# Fitting a minibinder to a winged helix-turn-helix domain

An arginine stands on one of this target's helices, offering a positive charge to whatever settles beside it. Nearby lie short strands and loops bearing threonines, a proline and a tyrosine. The target is a winged helix-turn-helix domain-containing protein from Pseudomonadota, and the binder is a 78-residue design with three helices.

Target sequence: MAATGFRFEGFHLDPGNRRLTCNGAPVELNARYLDALLLLVREPGQLVPKDRFMGEVWRGIPVTDEALTQCIRTLRRQLGDDATSPRFIETVPKHGYRFIAAVRPEHQNTHPSPLAGLL

Starting binder: MELTEEEIAKIIIAKLMRELDEIMVDFKRKGYYDSIEVQDRIDNVLDLAFIYLDEEDYRKIVERIKEFLSELERLALQ

In silico complex, binder last:
């Protein structure tokens, strides 16, 4: 079953609405950088190689590695992350990046039950 | 004429050391520093390090940056 959203720390990433929020407040990201974040959070703990970003985010448009590093720098800034002591995005030199925060995928609930808290 | 990986690493390490020295000189002259500006200058070097350095050299640069930031913060609190 495909996830309808992702939560990590106080962030909520909603792919269907193309929205990132932090504690309910909108976080601005351009569409391309949102796609890069989605790529990372869908495979938490896994290396996402440079070529996957180029193919899936830039869709084969030829860009330099600098385009990717600028993208990651922007993601880090918007997440309040730090490349030297990362909480969210870890650098894997020469190869790519890895999402290292715990990610809680959301799935569609058919009915939120008032009784859910009794269990 | 191509540079070896070792020669590229030396260039990137020298660039980092110049950036750290300039940050410390600016701080000592002004008595304060802008943490956002400092991080941005460090990130410029880390972007190059991601592209060109192996994991061992990258780790060494990160360790040197952490030591520098700890010292900068210590001096700012005096």
């Amino acid at each position: 079953m495909a996830a309808t959203g992702f939560r990590f720390e106080g962030f909520h990433l909603d792919p269907g609405n193309r929205r990132l929020t932090c504690n309910g407040a909108p976080v601005e990201l351009n569409a391309r950088y949102l796609d890069a974040l989605l790529l990372l959070v869908r495979e938490p703990g896994q290396l996402v190689p440079k070529d996957r970003f180029m193919g899936e985010v830039w869709r084969g448009i030829p860009v330099t590695d600098e385009a990717l590093t600028q993208c990651i720098r922007t993601l880090r800034r918007q997440l309040g992350d730090d490349a030297t002591s990362p909480r969210f995005i870890e650098t894997v030199p020469k190869h790519g990046y890895r999402f290292i925060a715990a990610v809680r995928p959301e799935h569609q609930n058919t009915h939120p039950s008032p009784l859910a808290g009794l269990l | 004429m191509e540079l070896t990986e070792e020669e590229i690493a030396k260039i990137i390490i020298a660039k980092l050391m110049r950036e750290l020295d300039e940050i410390m000189v600016d701080f000592k002259r002004k008595g304060y520093y802008d943490s956002i500006e400092v991080q941005d200058r460090i990130d410029n070097v880390l972007d190059l390090a991601f592209i060109y350095l192996d994991e061992e050299d990258y780790r060494k640069i990160v360790e040197r940056i952490k030591e520098f930031l700890s010292e900068l913060e210590r001096l700012a609190l005096q």

All structures and outcomes here come from prediction, and no affinity has been measured. Each step makes several swaps in the best design so far, called the reference. Target residues are marked as the target's; all others are the binder's.

## D to S at position 40, N to Y at 44, Y to Q at 52, E to R at 55

N44 hydrogen-bonds to target R73, while D40, Y52 and E55 only graze the target. Is the variant a stronger or weaker binder?

Far weaker, by prediction, with no reliable pose. Tyrosine may be too bulky beside the arginine, though any of these swaps could contribute.

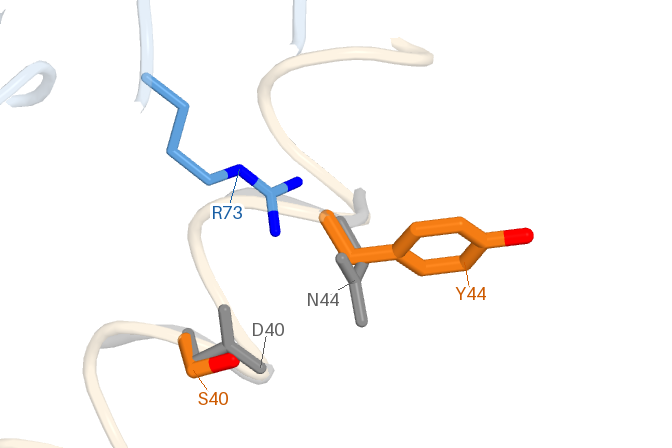
The swaps at 44 and 40 near target R73, overlaid on the earlier pose, with old side chains gray, new ones orange and target residues blue. In every panel, a dashed line is a polar contact in that particular model; some don't hold up in repeat predictions, and the text doesn't count them.

## N to D at position 44, E to A at 55, I to V at 65

N44 bonds to target R73, E55 brushes target P93, and I65 rests on target T84. Would this variant improve our hit?

No, the predicted change is lateral, so the reference stays. D44 forms a salt bridge with target R73 and V65 keeps its contact, for no net gain.

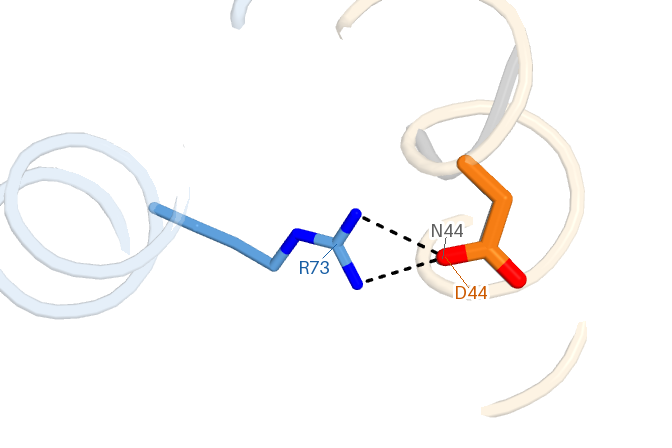
N to D at position 44, beside target R73.

## L to Y at position 46, D to H at 47, F to Y at 50, Y to F at 52

On helix 2, D47 pairs with target R73, and F50 nestles among target K50, T69, T91, V92, P93, G96 and Y97. L46 and Y52 make glancing contact. How does recognition change?

Predicted recognition worsens sharply. Y46 and H47 hydrogen-bond to target T84 and T69 respectively, but Y50 fits less fully, and the bonds from 43, 44 and 47 to target R73 vanish. Those losses probably outweigh the gains.

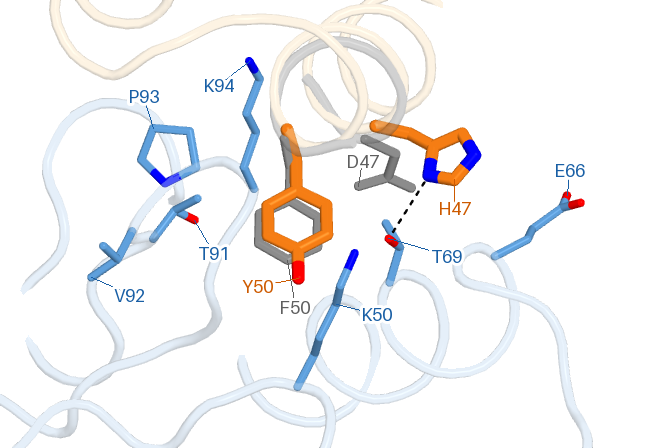
The swaps at 50 and 47, with target K50, E66, T69 and T91 to K94.

## E to S at position 37, E to A at 55, L to K at 69

E37 and L69 have no steady partner, and E55 skims target P93. Should we expect stronger or weaker binding?

Stronger, in the prediction, and this becomes the reference. From helix 3, K69 makes a salt bridge with target D82 and a hydrogen bond to target T84. As the only swap adding contacts, it is the likeliest cause.

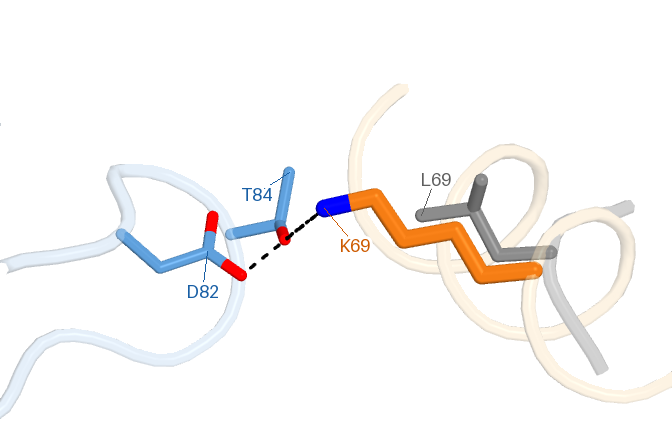
L to K at position 69, with target D82 and T84.

## D to Q at position 47, F to S at 50, I to G at 51, A to K at 55

D47 pairs with target R73, F50 fills its pocket, I51 leans on target D65, and A55 brushes target P93. Is this an upgrade?

No, a large predicted setback. Q47 loses the salt bridge, and S50 keeps only the backbone hydrogen bond to target K94. Small residues at 50 and 51 presumably leave the interface hollow.

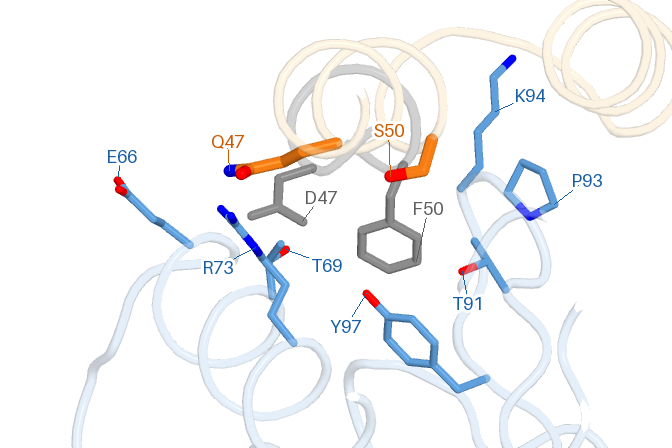
The swaps at 50 and 47, with target T69, R73, T91, K94 and Y97.

## V to A at position 25, Y to A at 32, A to L at 76

None of these residues touches the target steadily. What happens to recognition?

It is essentially unchanged in the model, and the reference stays. The replacements make no steady contact either.

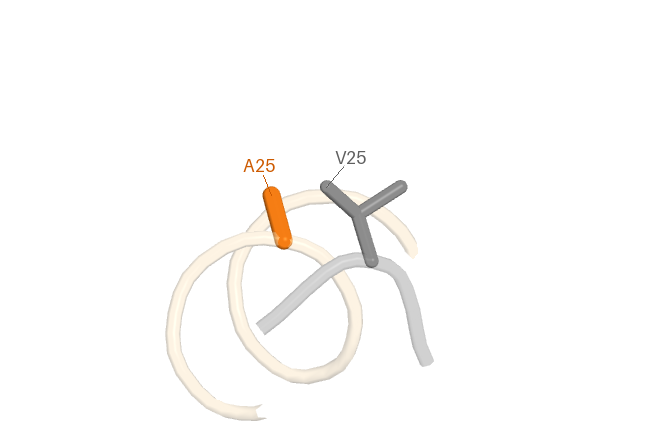
V to A at position 25, with no target residue near enough to draw.

## L to S at position 46, F to V at 50, I to V at 51, K to A at 69

L46 grazes target A83 and T84, F50 occupies the pocket, I51 meets target D65, and K69 holds target D82. Stronger or weaker?

Much weaker, as computed, with no dependable pose. Every side chain shrinks, probably giving up packing and a charge pair together.

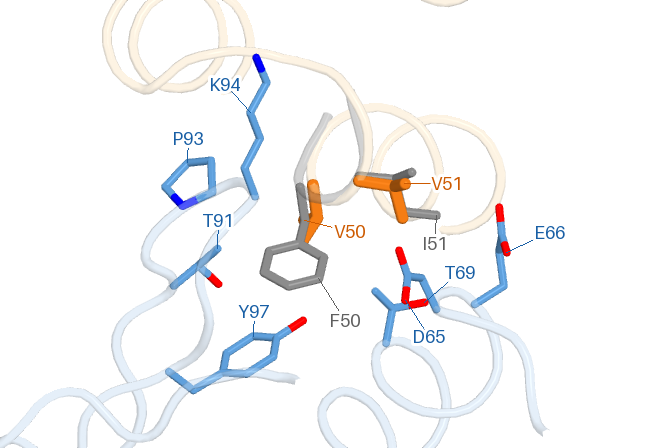
The swaps at 50 and 51, with target D65, T69, T91, P93 and Y97.

## I to F at position 42, F to Y at 50, F to L at 68, K to Q at 69

I42 and F68 lack steady target contacts, F50 sits in the pocket, and K69 bonds to target D82 and T84. Would we gain by switching?

No, the model shows a setback. Y50 keeps most of its neighbours, but Q69 loses the salt bridge and hydrogen bond, which may explain the drop.

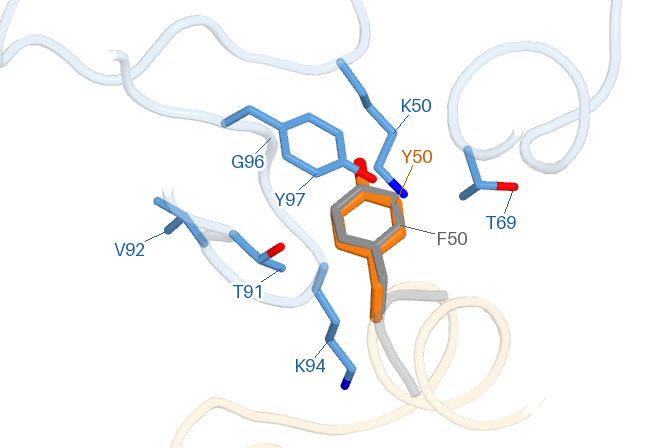
F to Y at position 50, with target K50, T69, T91, V92 and Y97.

## M to S at position 1, I to F at 42, N to D at 44, F to M at 50

M1 and I42 have no steady partner, N44 bonds to target R73, and F50 spreads across the pocket. How does recognition respond?

Predicted recognition improves, making this the reference. M50 touches less, packing against target K50, T91, G96 and Y97 while keeping the backbone bond. D44 pairs with target R73, D43 gains a salt bridge to target R77, and L46 settles onto target T84, although E5 releases target K94.

Flexible methionine may let the helix seat better. D44 brought no gain earlier, but no swap is isolated here.

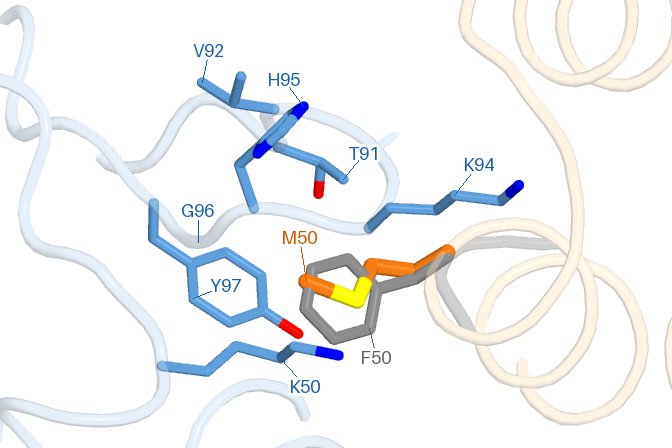
F to M at position 50, with target K50, T91, K94, G96 and Y97.

## D to Y at position 43, M to Q at 50, Y to F at 58

D43 engages target R73 and R77, M50 lines the pocket, and Y58 hydrogen-bonds to target T91. Is the result a stronger or weaker binder?

Far weaker, the model says. Q50 hydrogen-bonds to target T91 and Y97, but Y43 loses its bonds to the arginines and F58 lacks the bonding hydroxyl. Burying a polar amide may also be costly.

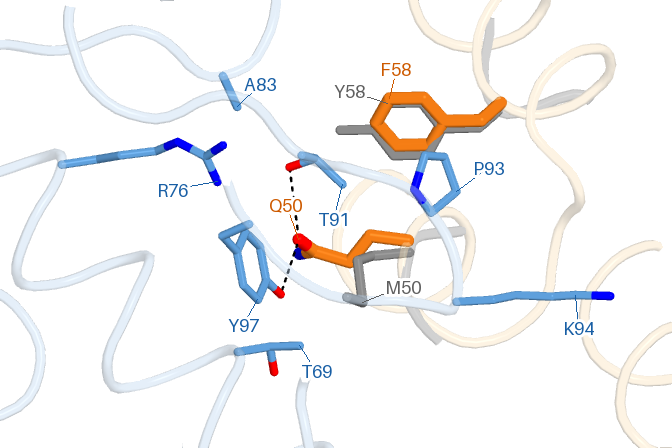
The swaps at 50 and 58, with target T69, T91, P93 and Y97.

## L to I at position 46, I to F at 51, L to N at 53

L46 rests on target T84, I51 lies against target D65, E66 and T69, and loop residue L53 skims target P93 and K94. Does this improve our hit?

No, it is a major predicted setback, with no trustworthy pose. A ring at 51 may crowd the target helix, though the other swaps could also disturb the fit.

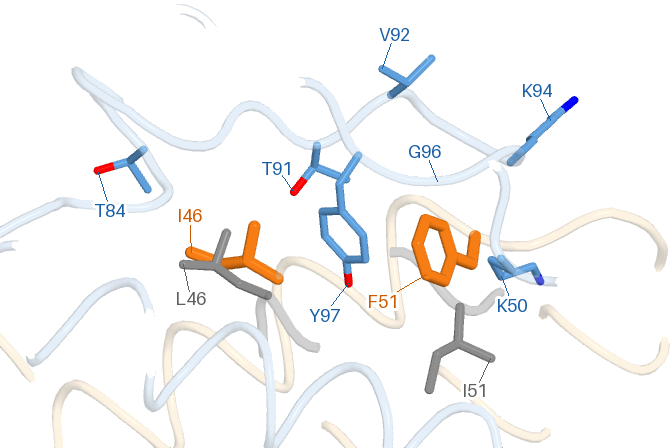
The swaps at 51 and 46, with target K50, T84, T91 and Y97.

## D to Y at position 44, L to Y at 53, D to N at 54, K to Y at 69

D44 pairs with target R73 and K69 with target D82, while L53 and D54 graze target P93 and K94. What becomes of recognition?

It deteriorates badly in the prediction. Y44 only brushes the arginine and Y69 finds no steady partner. Losing salt bridges on both helices is the likely reason.

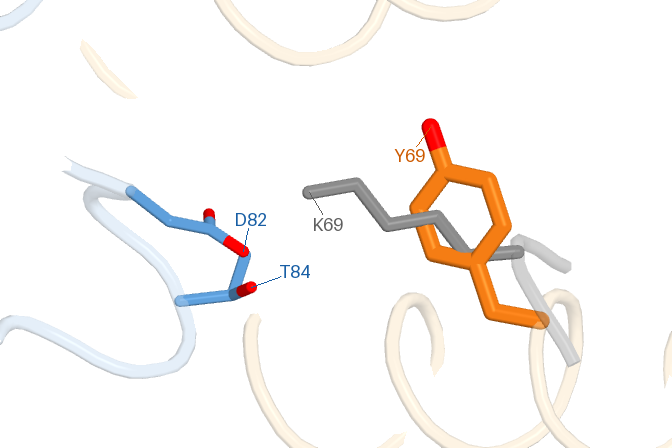
K to Y at position 69, with target D82 and T84.

## L to G at position 46, L to M at 53, Y to L at 58, V to K at 62

L46 and V62 press on target T84, Y58 covers target T91 and P93, and L53 is peripheral. Does binding strengthen or weaken?

Predicted binding weakens greatly, and no convincing pose emerges. The swaps probably dismantle the nonpolar surface facing target T84, and glycine may loosen helix 2.

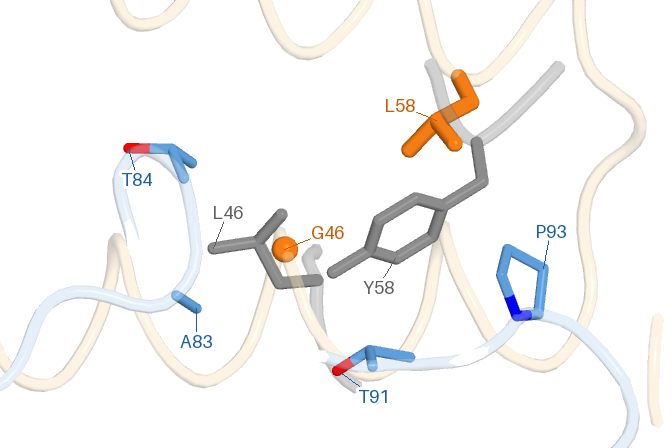
The swaps at 58 and 46, with target A83, T84, T91 and P93.

## E to P at position 2, I to L at 51, S to K at 70

Only I51 has steady contacts, with target D65, E66 and T69. Would this be a better hit?

No, the computed result is about level, so the reference stays. L51 keeps the same neighbours, suggesting that a similarly sized aliphatic residue serves.

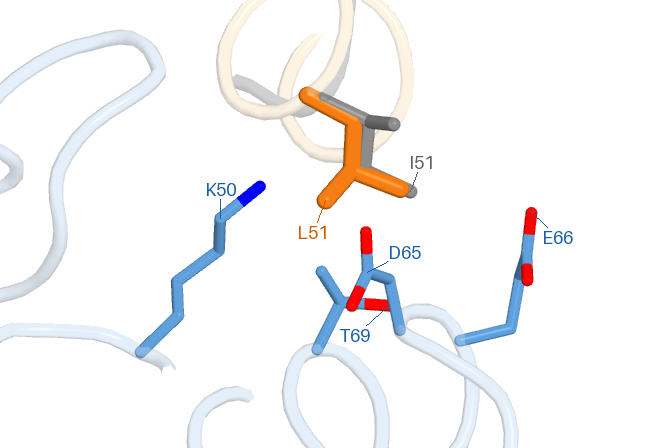
I to L at position 51, with target K50, D65, E66 and T69.

## D to R at position 43, Y to Q at 52, K to T at 69

D43 engages target R73 and R77, Y52 grazes target E66 and K94, and K69 holds target D82. How is recognition affected?

Modelled recognition falls steeply. R43 still touches target R73 but loses its bonds to the arginines, and T69 on the binder has no steady partner. Repulsion between positive charges plausibly adds to the damage.

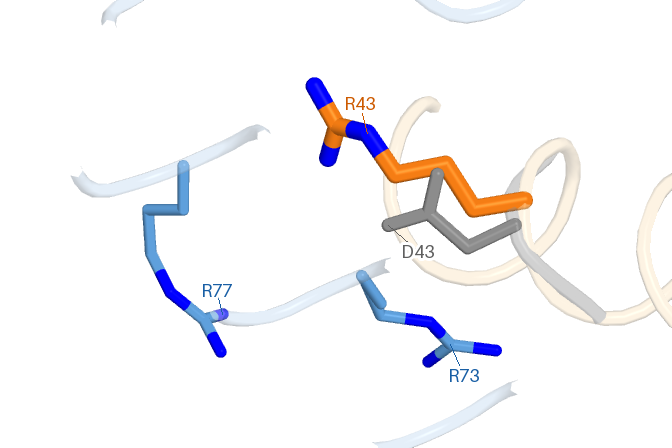
D to R at position 43, with target R73 and R77.

## S to G at position 1, M to F at 50, I to L at 51, L to I at 72

M50 sits in the pocket and I51 against the target helix; S1 and L72 lack steady contacts. Stronger binder or weaker?

Weaker, by prediction. F50 regains its broad contacts, but L51 now meets only target D65, and Y58 loses its hydrogen bond to target T91. Since L51 was tolerated before, the rigid ring may be displacing its neighbours.

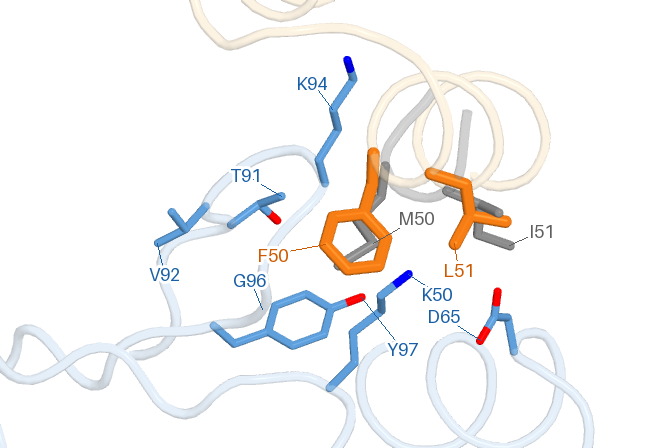
The swaps at 50 and 51, with target K50, D65, T91, G96 and Y97.

## A to L at position 55, I to Q at 65, K to N at 66

A55 brushes target P93, while I65 and K66 lie against target T84. Is switching worthwhile?

No, it is a predicted setback. L55 packs against target P93, N66 hydrogen-bonds to target T84, and L46 shifts from that threonine to target A83. The contacts do not clearly explain the loss.

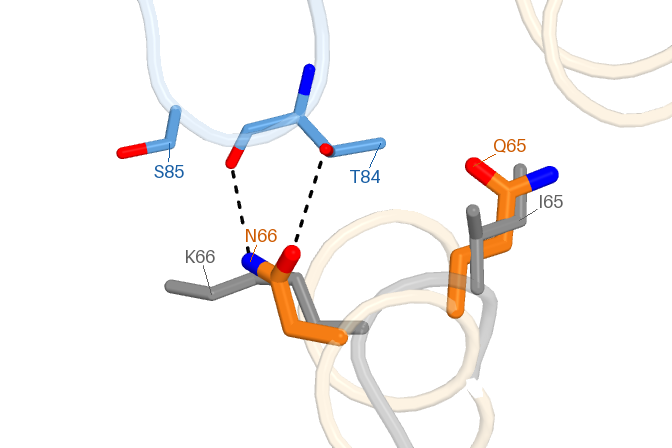
The swaps at 66 and 65, with target T84 and S85.

## D to E at position 47, D to E at 54, I to L at 65

D47 touches target T69 and pairs with target R73, D54 skims target P93 and K94, and I65 meets target T84. How does recognition fare?

It worsens in the model. E54 gains a salt bridge to target K94 and E47 keeps its own, but E47 approaches negatively charged target E66, and D43 and D44 lose their bonds to the arginines. The longer acid probably upsets this cluster.

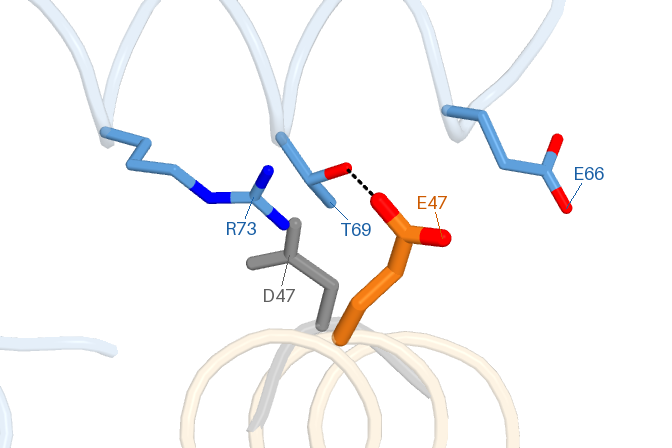
D to E at position 47, with target E66, T69 and R73.

## What this target wants

The best design comes from the step that introduced M50. It carries S1, S37, F42, D44, M50, A55 and K69, and is predicted to bind far better than the start, with a confident interface.

Final binder: SELTEEEIAKIIIAKLMRELDEIMVDFKRKGYYDSISVQDRFDDVLDLAMIYLDAEDYRKIVERIKEFKSELERLALQ

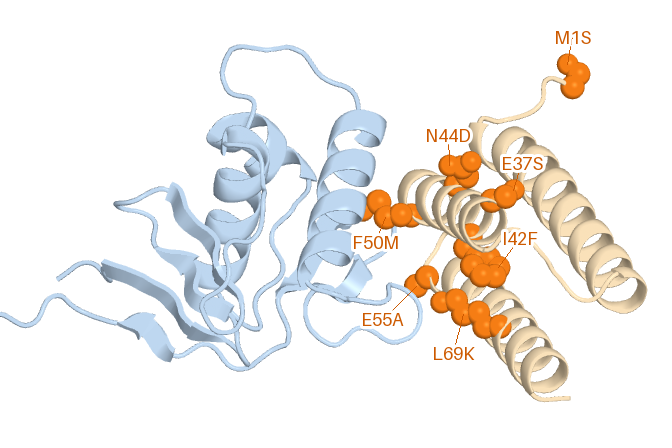
The final complex, with the target pale blue, the binder pale orange and side chains changed from the start as orange spheres.

Because swaps came in groups, single-position preferences remain inferences. On helix 2, the predictions favor short acids at 43, 44 and 47 facing target R73 and R77, though asparagine also serves at 44. They favor leucine at 46, flexible, nonpolar methionine in the pocket at 50, and isoleucine or leucine at 51.

On helix 3, they favor tyrosine at 58 for target T91 and P93, aliphatic residues at 62 and 65 against target T84, and lysine at 69 for target D82.

They disfavor bulky or positive residues beside the arginines, small or polar ones at 50, and losing the lysine at 69. Extra hydrogen bonds offer little predicted benefit when they come at the expense of this arrangement.